The target is a bacterial 3-dehydroquinate dehydratase.

Target sequence: MKALVLNGPNLNMLGVREPEIYGRETYEDLVALCKKAGSDAGFDEVAVYQSNHEGDLIDQIQQALGTYDGIVINPAAYTHTSVGLLDAVKAVSLPCIEVHISAVEDREEFRQISYVRAACIKTITGEGLQGYAHALRLLADHLQHG

Starting binder sequence: SPEAAARLSPAERRELVRLAERLMRDSGASPADGRELARLILEGEPNEPYQHIADVFFRRRREGAFASEAEFRRDLKAAMVALNRILRRFGLPV

Backbone model:
Amino acid sequence: MKALVLNGPNLNMLGVREPEIYGRETYEDLVALCKKAGSDAGFDEVAVYQSNHEGDLIDQIQQALGTYDGIVINPAAYTHTSVGLLDAVKAVSLPCIEVHISAVEDREEFRQISYVRAACIKTITGEGLQGYAHALRLLADHLQHG
Amino acid sequence: SPEAAARLSPAERRELVRLAERLMRDSGASPADGRELARLILEGEPNEPYQHIADVFFRRRREGAFASEAEFRRDLKAAMVALNRILRRFGLPV
Repeated sequence: MKALVLNGPNLNMLGVREPEIYGRETYEDLVALCKKAGSDAGFDEVAVYQSNHEGDLIDQIQQALGTYDGIVINPAAYTHTSVGLLDAVKAVSLPCIEVHISAVEDREEFRQISYVRAACIKTITGEGLQGYAHALRLLADHLQHG
Repeated sequence: SPEAAARLSPAERRELVRLAERLMRDSGASPADGRELARLILEGEPNEPYQHIADVFFRRRREGAFASEAEFRRDLKAAMVALNRILRRFGLPV
């Protein structure tokens, strides 16, 4: 089994920007966590990708078809704006789990909308970076059992 | 979700069904789409109501129901907002 982990805008700045708000763990820590958790969950490969550009993320989703068995996505700023990501995940029909580092219920109503959620089997919020590990375990379980 | 929905009175369930059917009707969808949305809110997994709305909207786009991509995106956003409002009104997970 192979998993693709996609990260939207500014997630490459983890641990750098506003560490009092977003924590001090880095993007490199996130990549390592995903690969370790994926290996522990039974994935032969976990690819981790980040882009600030919607088109790059869409291209990665499209290219996942035939290469990866499932997707974990943190759309970041594209969460409440990108129908394009939703359209792409629906089109490839791969199992997809949405993850957010922080909880969404404390945000404005329009920021609580996630387009990509409509293409995802589960949405995980508010667990910090461990939400990615949780998502990979759920994805592995889904691929093995149903 | 079945667990969260189990707390609702019969009157609350009827109101929720009416609101879900209105959401789909206002989105130009069929009465059957409205009944399915209500069922998924009450009986489905948390993401399934959102999946259903998206499936309805993408089907209608394939059928030529929208004059532009901008109209499609605006109306899909409005449906998602409406679903969130229904869920919050009844204390169900968003």

Every structure and binding outcome described here was predicted by computation, and none was measured.

## Trial 1: Position 72

Mutating phenylalanine 72 to tryptophan, in the binder's fifth helix, was predicted to be neutral. Phe72 had only grazed target Val83, whereas the larger indole rested against it. The added contact brought no evident gain, so the starting design remained the current lead.

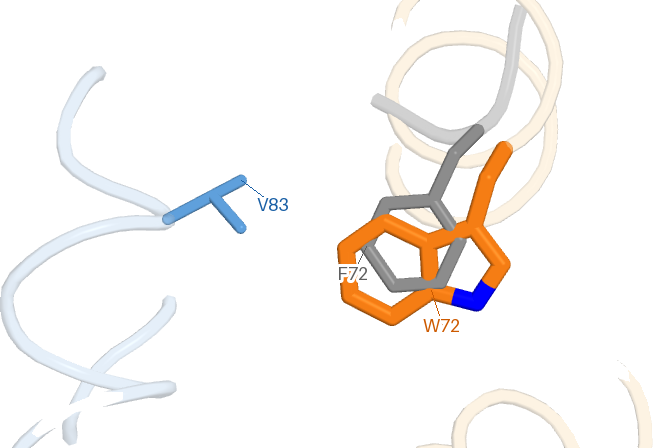
Phenylalanine 72 to tryptophan beside target Val83, with the old side chain gray, the new one orange and target residues blue. The close-ups each come from a single predicted structure, whose polar contacts are dashed; some don't hold up in repeat predictions, and the text doesn't count them.

## Trial 2: Positions 51 and 54

Changing glutamine 51 to glutamate and alanine 54 to isoleucine, both in the fourth helix, was computed to be strongly unfavorable. Gln51 had lain against target Ala118 and hydrogen-bonded to the Cys120 backbone, while Ala54 sat at the edge of Leu86, Lys90 and Ala118. The variant could not be placed reliably and was discarded. Glutamate lacks glutamine's hydrogen-bond donor, and isoleucine may have crowded the interface, but neither explanation was isolated.

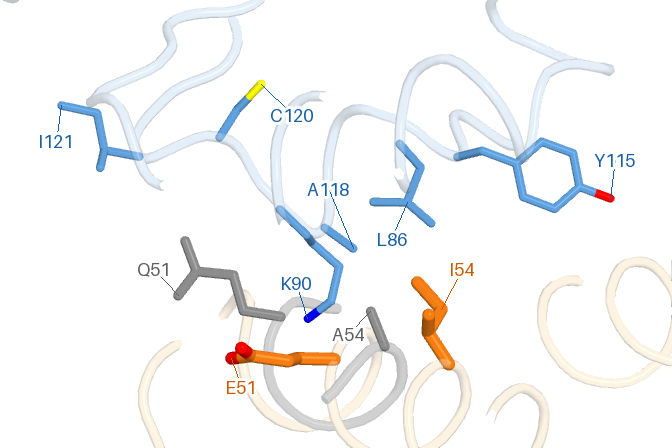
Glutamine 51 to glutamate and alanine 54 to isoleucine, with target Leu86, Lys90, Ala118 and Cys120.

## Trial 3: Positions 45 and 51

Glutamate 45 to methionine, in a binder loop, together with glutamine 51 to arginine, gave a poorer predicted binder. Uncharged Met45 lost the salt bridge to target Lys122. Arg51 merely skimmed Ala118, Cys120 and Ile121, without glutamine's backbone hydrogen bond. Either loss could have mattered, and neither mutation was kept.

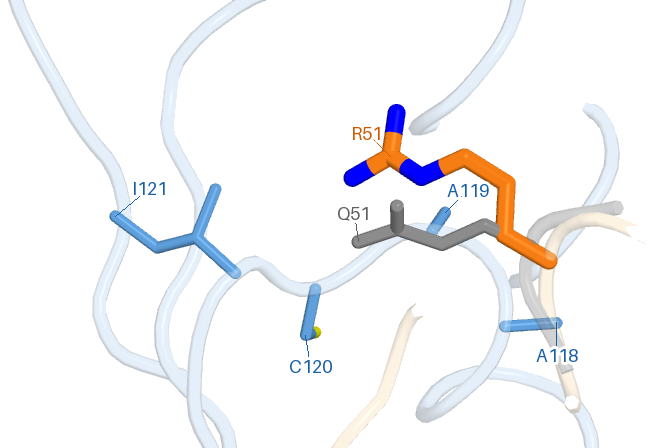
Glutamine 51 to arginine near target Ala118, Cys120 and Ile121.

## Trial 4: Position 55

Aspartate 55 to alanine, in the fourth helix, left predicted binding about the same. The salt bridge to target Lys90 disappeared, and binder Val81 shifted from target Ile113 to Phe110. The bridge appeared dispensable, as ion pairs can be when water solvates both partners well. The current lead retained Asp55.

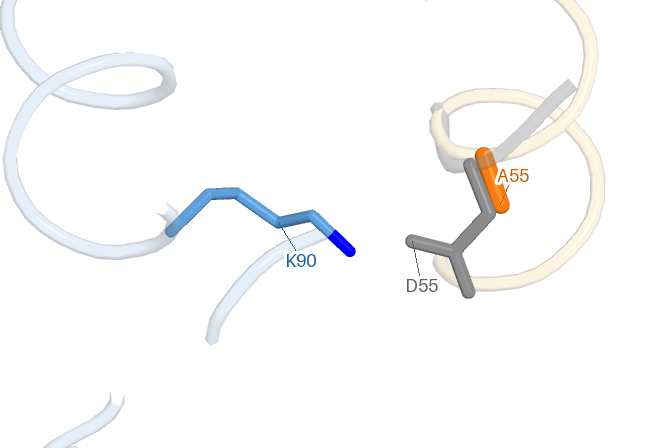
Aspartate 55 to alanine opposite target Lys90.

## Trial 5: Positions 58 and 93

With phenylalanine 58 changed to leucine and proline 93 to alanine, the design was expected to be a weaker binder. Phe58, in the fourth helix, had spanned target Leu86, Asp87 and Lys90, but leucine reached only Lys90. Binder Glu69 also came near the like-charged target Asp87. Loop position 93 made no lasting contact in either form, making the lost ring the likelier cause. Both mutations were dropped.

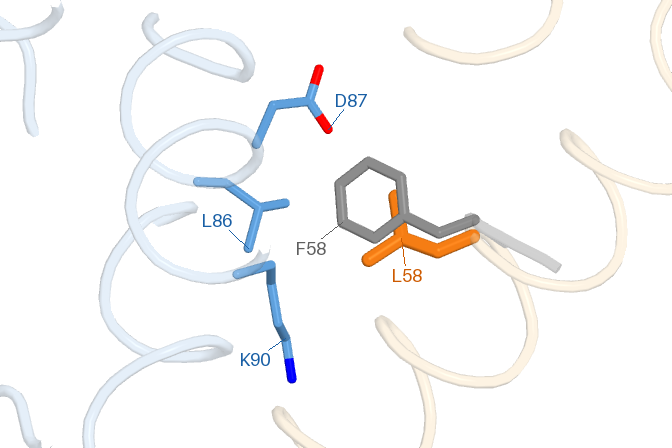
Phenylalanine 58 to leucine, with target Leu86, Asp87 and Lys90.

## Trial 6: Positions 47 and 77

Asparagine 47 to glutamate and lysine 77 to methionine were together predicted to be neutral. In the fourth helix, Asn47 had touched target Arg117 and Lys122 and hydrogen-bonded to Thr123 and the Cys120 backbone. Glu47 instead lay along Ile121 and Lys122 and bonded to the Thr123 backbone. In the fifth helix, nonpolar Met77 extended lysine's contact with target Tyr115 to Phe110 and Ile113. Gains and losses may have balanced, and the current lead stood.

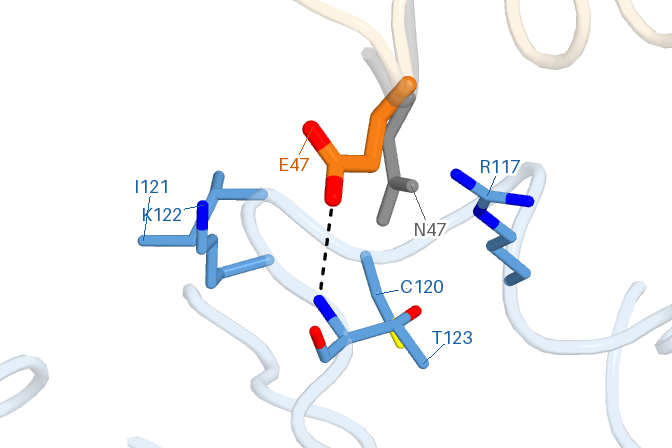
Asparagine 47 to glutamate among target Arg117, Cys120, Lys122 and Thr123.

## Trial 7: Positions 76 and 88

Leucine 76 to lysine with arginine 88 to histidine, both in the fifth helix, made a far poorer predicted binder and was rejected. Leu76 had nestled against target Val83 and Tyr115, and Arg88 had hydrogen-bonded to Gln112. No dependable binding arrangement emerged for the variant. A charge on that nonpolar patch could be costly, and histidine has less reach than arginine.

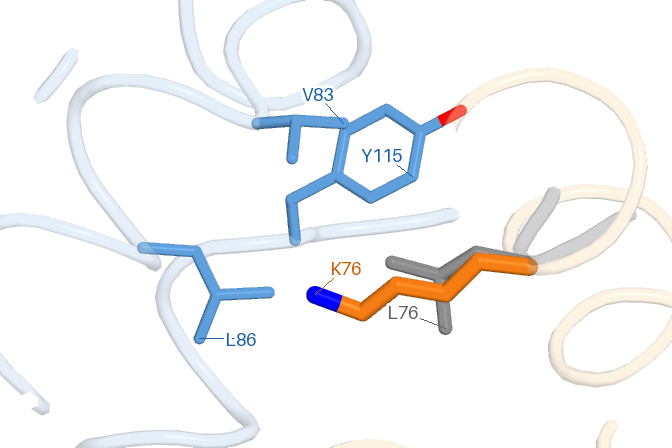
Leucine 76 to lysine, overlaid on the earlier design's pose, with target Val83, Leu86 and Tyr115.

## Trial 8: Positions 45 and 77

Mutating glutamate 45 to alanine and lysine 77 to alanine was computed to be unfavorable. Ala77 still touched target Tyr115, but Ala45 could not pair with Lys122. As in trial 3, losing this salt bridge accompanied a decline, although the smaller side chain at 77 might also have contributed. The pair was set aside.

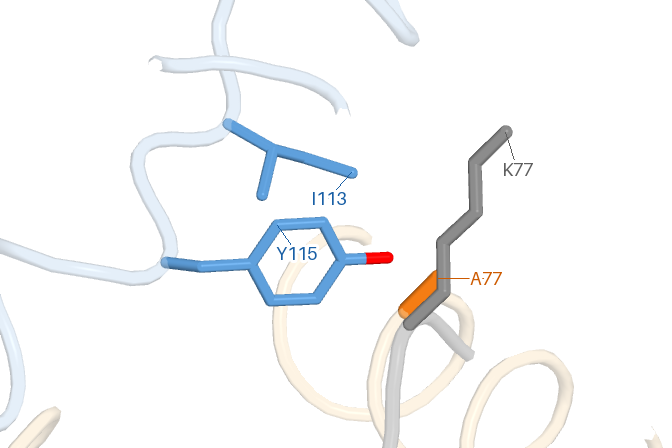
Lysine 77 to alanine near target Ile113 and Tyr115.

## Trial 9: Positions 73 and 81

Arginine 73 to phenylalanine and valine 81 to isoleucine, in the fifth helix, were jointly predicted to be deleterious. Position 73 still met target Val83, and position 81 still met Ile113, so the contacts did not explain the decline. These more hydrophobic side chains were not adopted.

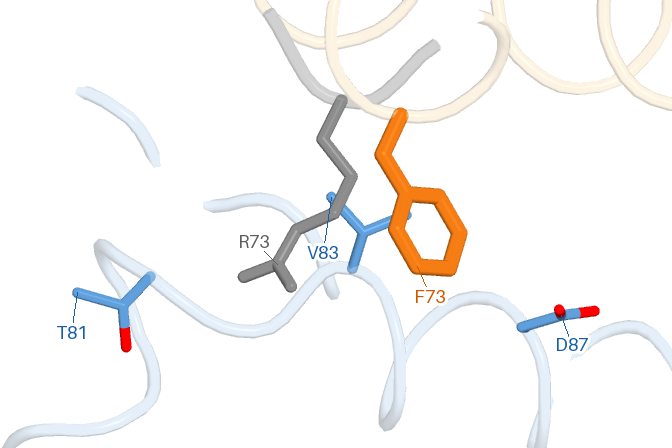
Arginine 73 to phenylalanine, with target Thr81, Val83 and Asp87.

## Trial 10: Positions 77 and 84

Lysine 77 to tryptophan plus asparagine 84 to tryptophan, in the fifth helix, made little difference to predicted binding. Trp77 added target His80, Phe110 and Ile113 to the existing Tyr115 contact. Trp84 covered Glu109, Gln112 and Ile113, where asparagine had only brushed the latter two. However, binder Arg88 lost its hydrogen bond to Gln112. A broader footprint was evidently not enough, and the current lead was unchanged.

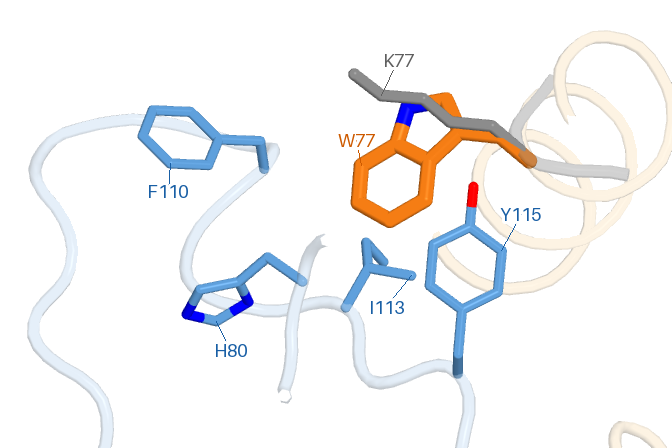
Lysine 77 to tryptophan among target His80, Phe110, Ile113 and Tyr115.

## Trial 11: Position 69

Glutamate 69 to tyrosine, in the fifth helix, produced a better predicted binder. Glutamate had scarcely reached target Val83, whereas the ring settled against it. An aromatic face probably suited valine better, and the mutation also removed a negative charge from the vicinity of target Asp87. Farther along, binder Val81 moved from target Ile113 to Phe110 and Arg111, while the Arg85 salt bridge to target Glu109 and the Arg88 bond to target Gln112 were lost. This variant became the current lead.

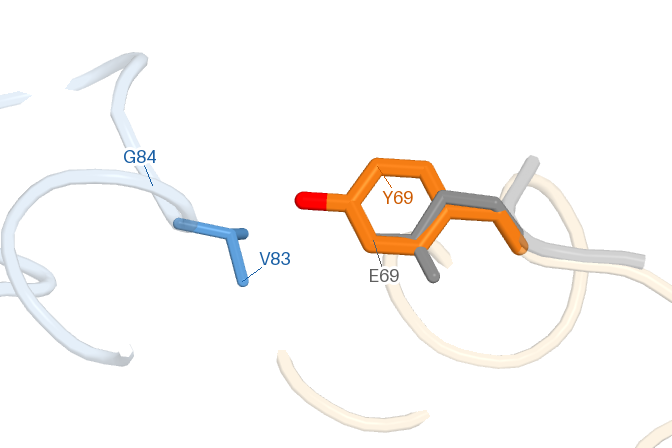
Glutamate 69 to tyrosine beside target Val83 and Gly84.

## Trial 12: Positions 51 and 88

Glutamine 51 to aspartate with arginine 88 to histidine was predicted to be severely deleterious. In the current lead, Gln51 bonded to the target Cys120 backbone, while Arg88 bonded to the Arg107 backbone and leaned on Phe110. The variant had no trustworthy placement and was discarded. An acid at 51 and histidine at 88 had each appeared in an earlier large decline, so either could have been responsible.

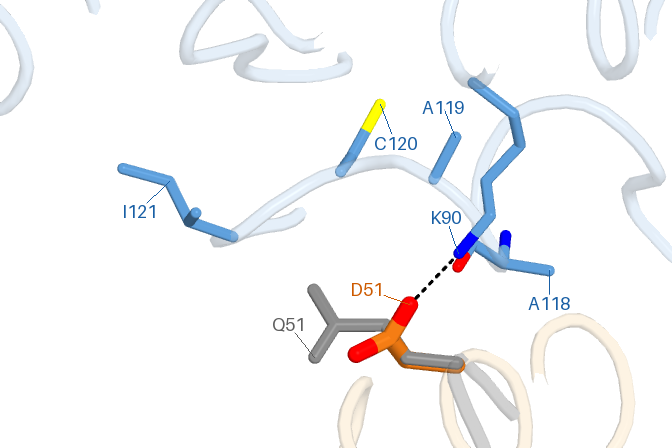
Glutamine 51 to aspartate near target Ala118, Cys120 and Ile121.

## Trial 13: Positions 45 and 58

After glutamate 45 to aspartate and phenylalanine 58 to tyrosine, the design was expected to be a much weaker binder. The shorter Asp45 lost the salt bridge to target Lys122. Tyr58 preserved the ring's contacts and added a hydrogen bond to target Asp87, but binder Val81 and Asn84 lost their hold on target Phe110. The hydroxyl may have shifted the fit, though the contacts did not clearly account for so large a drop. Neither mutation was retained.

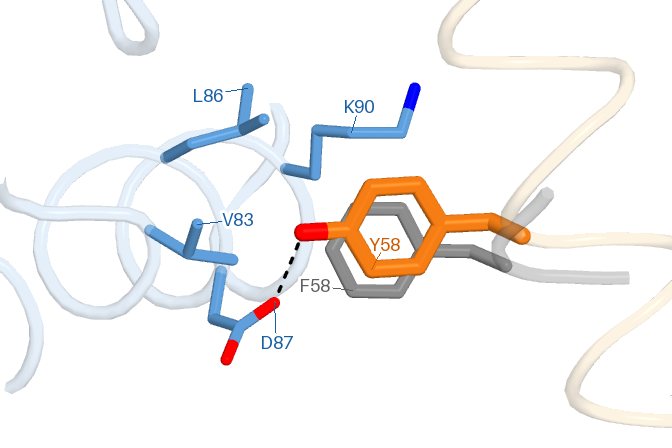
Phenylalanine 58 to tyrosine, with target Leu86, Asp87 and Lys90.

## Trial 14: Positions 58 and 76

Phenylalanine 58 to arginine, combined with leucine 76 to valine, was computed to be highly unfavorable. The prediction no longer settled on a credible complex. Arginine would put a positive charge near target Lys90 where a nonpolar ring had been, and valine might fall short of target Tyr115, which Leu76 had reached. The current lead kept both original residues.

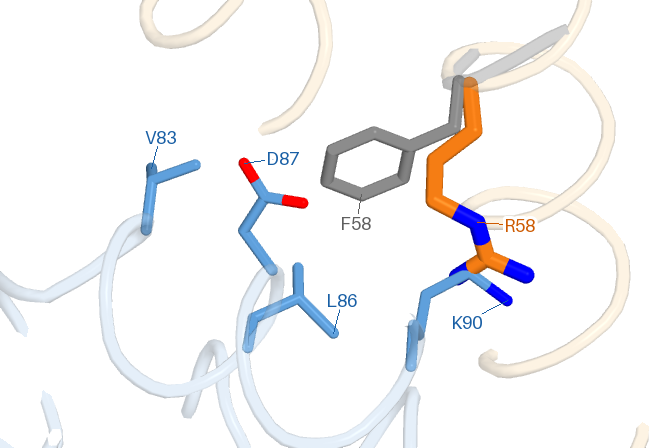
Phenylalanine 58 to arginine, overlaid on the earlier design's pose, with target Leu86, Asp87 and Lys90.

## Trial 15: Positions 51 and 73

Glutamine 51 to arginine and arginine 73 to glutamate were together predicted to be beneficial. Unlike in trial 3, Arg51 maintained the target Ala118 contact and Cys120 backbone bond, and it also bonded to the Ile121 backbone. Glu73 stayed against target Val83. Binder Tyr69 gained a hydrogen bond to target Asp87, and Lys77 gained one to the target Thr81 backbone, although some nonpolar contacts lapsed. The new polar network may explain the gain, and both mutations entered the current lead.

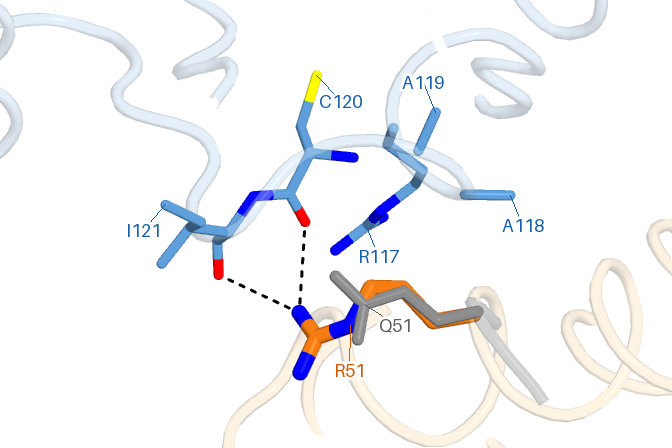
Glutamine 51 to arginine, with target Ala118, Cys120 and Ile121.

## Trial 16: Positions 51 and 88

Reverting arginine 51 to glutamine while changing arginine 88 to lysine was predicted to be neutral. Gln51 kept the backbone bond to target Cys120 but not to Ile121, and Lys88 bonded to Gln112 as arginine had. This suggested that trial 15 owed more to Glu73 than to Arg51, although the lysine clouded the comparison. Both arginines stayed in the current lead.

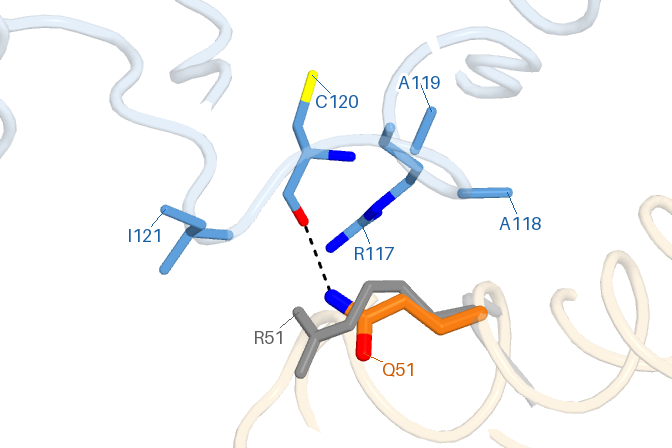
Arginine 51 to glutamine near target Ala118, Cys120 and Ile121.

## Trial 17: Positions 80 and 84

Methionine 80 to valine with asparagine 84 to histidine, in the fifth helix, was computed to be favorable. The compact Val80 preserved the contact with target Tyr115. His84 kept asparagine's contact with Ile113 and also lay against Gln112 and hydrogen-bonded to it. Binder Asn47, Ala54 and Val81 gained contacts with target Ile121, Ala118 and Ile113, respectively, while Arg51 lost its Cys120 bond. The helices may have seated more closely, and the pair was carried forward.

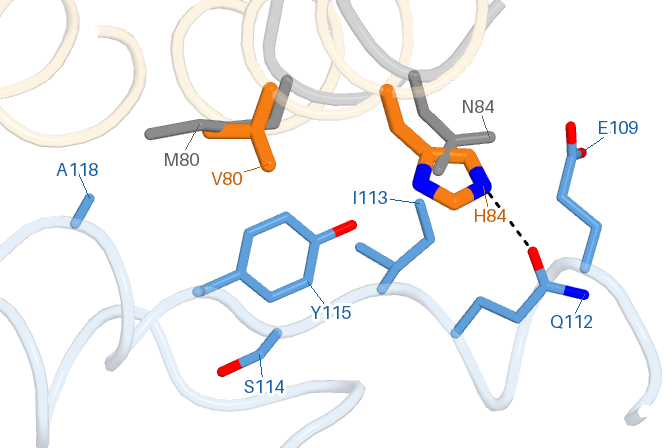
Asparagine 84 to histidine and methionine 80 to valine, with target Gln112, Ile113 and Tyr115.

## Trial 18: Positions 45 and 50

Glutamate 45 to glycine and tyrosine 50 to phenylalanine left predicted binding essentially unchanged. Glu45 was by now only marginally near target Lys122, so glycine probably gave up little. Phe50, in the fourth helix, lay against target Arg117 and Ala118 just as tyrosine had, suggesting that the hydroxyl was unnecessary. Neither mutation was adopted.

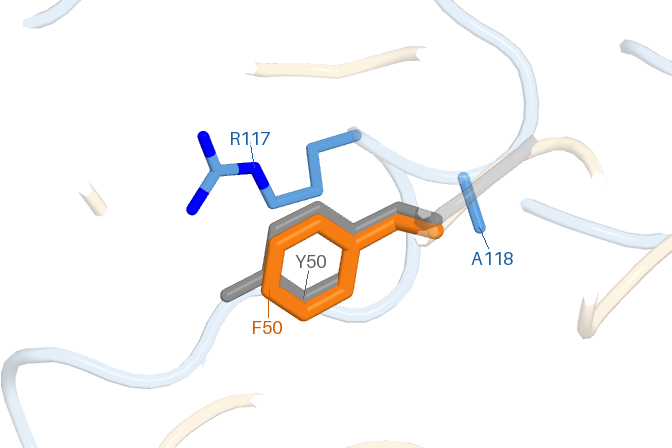
Tyrosine 50 to phenylalanine beside target Arg117 and Ala118.

## The resulting design

The best design came from trial 17 and carried Arg51, Tyr69, Glu73, Val80 and His84. It was a far better predicted binder than the starting design, with a confidently modelled interface.

Final binder sequence: SPEAAARLSPAERRELVRLAERLMRDSGASPADGRELARLILEGEPNEPYRHIADVFFRRRREGAFASYAEFERDLKAAVVALHRILRRFGLPV

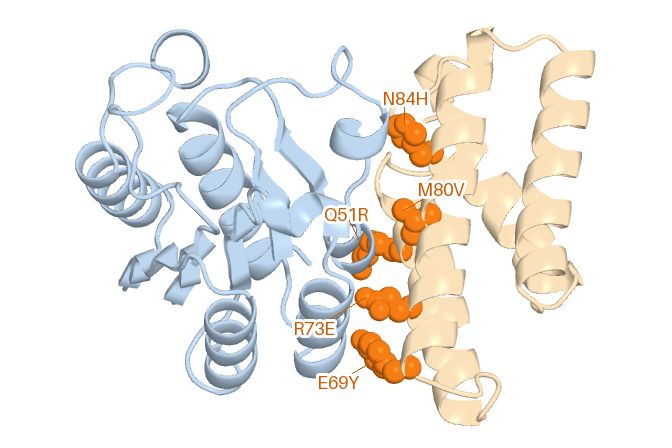
The final complex, with the target pale blue, the binder pale orange and the side chains that differ from the start as orange spheres.

## What the predictions favored

On the binder's fourth helix, the predictions favored phenylalanine at 58 over target Leu86, Asp87 and Lys90, and an aromatic ring at 50 against Arg117 and Ala118. Binder Asn47 supplied hydrogen bonds to target Cys120 and Thr123, and position 51 accepted glutamine or arginine. Binder Arg61 paired with target Asp87, while the Asp55 salt bridge appeared optional. Loop residue Glu45 seemed to matter only while it bridged to target Lys122.

On the fifth helix, tyrosine at 69, near target Val83 and Asp87, was the only individually demonstrated predicted gain. Glu73 and Leu76 met target Val83, and the compact Val80 and Val81 met Tyr115 and Ile113. Target Gln112 was well served by histidine at 84 and a long hydrogen-bond donor, arginine or lysine, at 88.

The predictions argued against acids at 51, histidine at 88 and replacing Phe58 or Leu76, though each warning came from paired mutations. Extra bulk at 72, 77 or 84 brought no predicted advantage.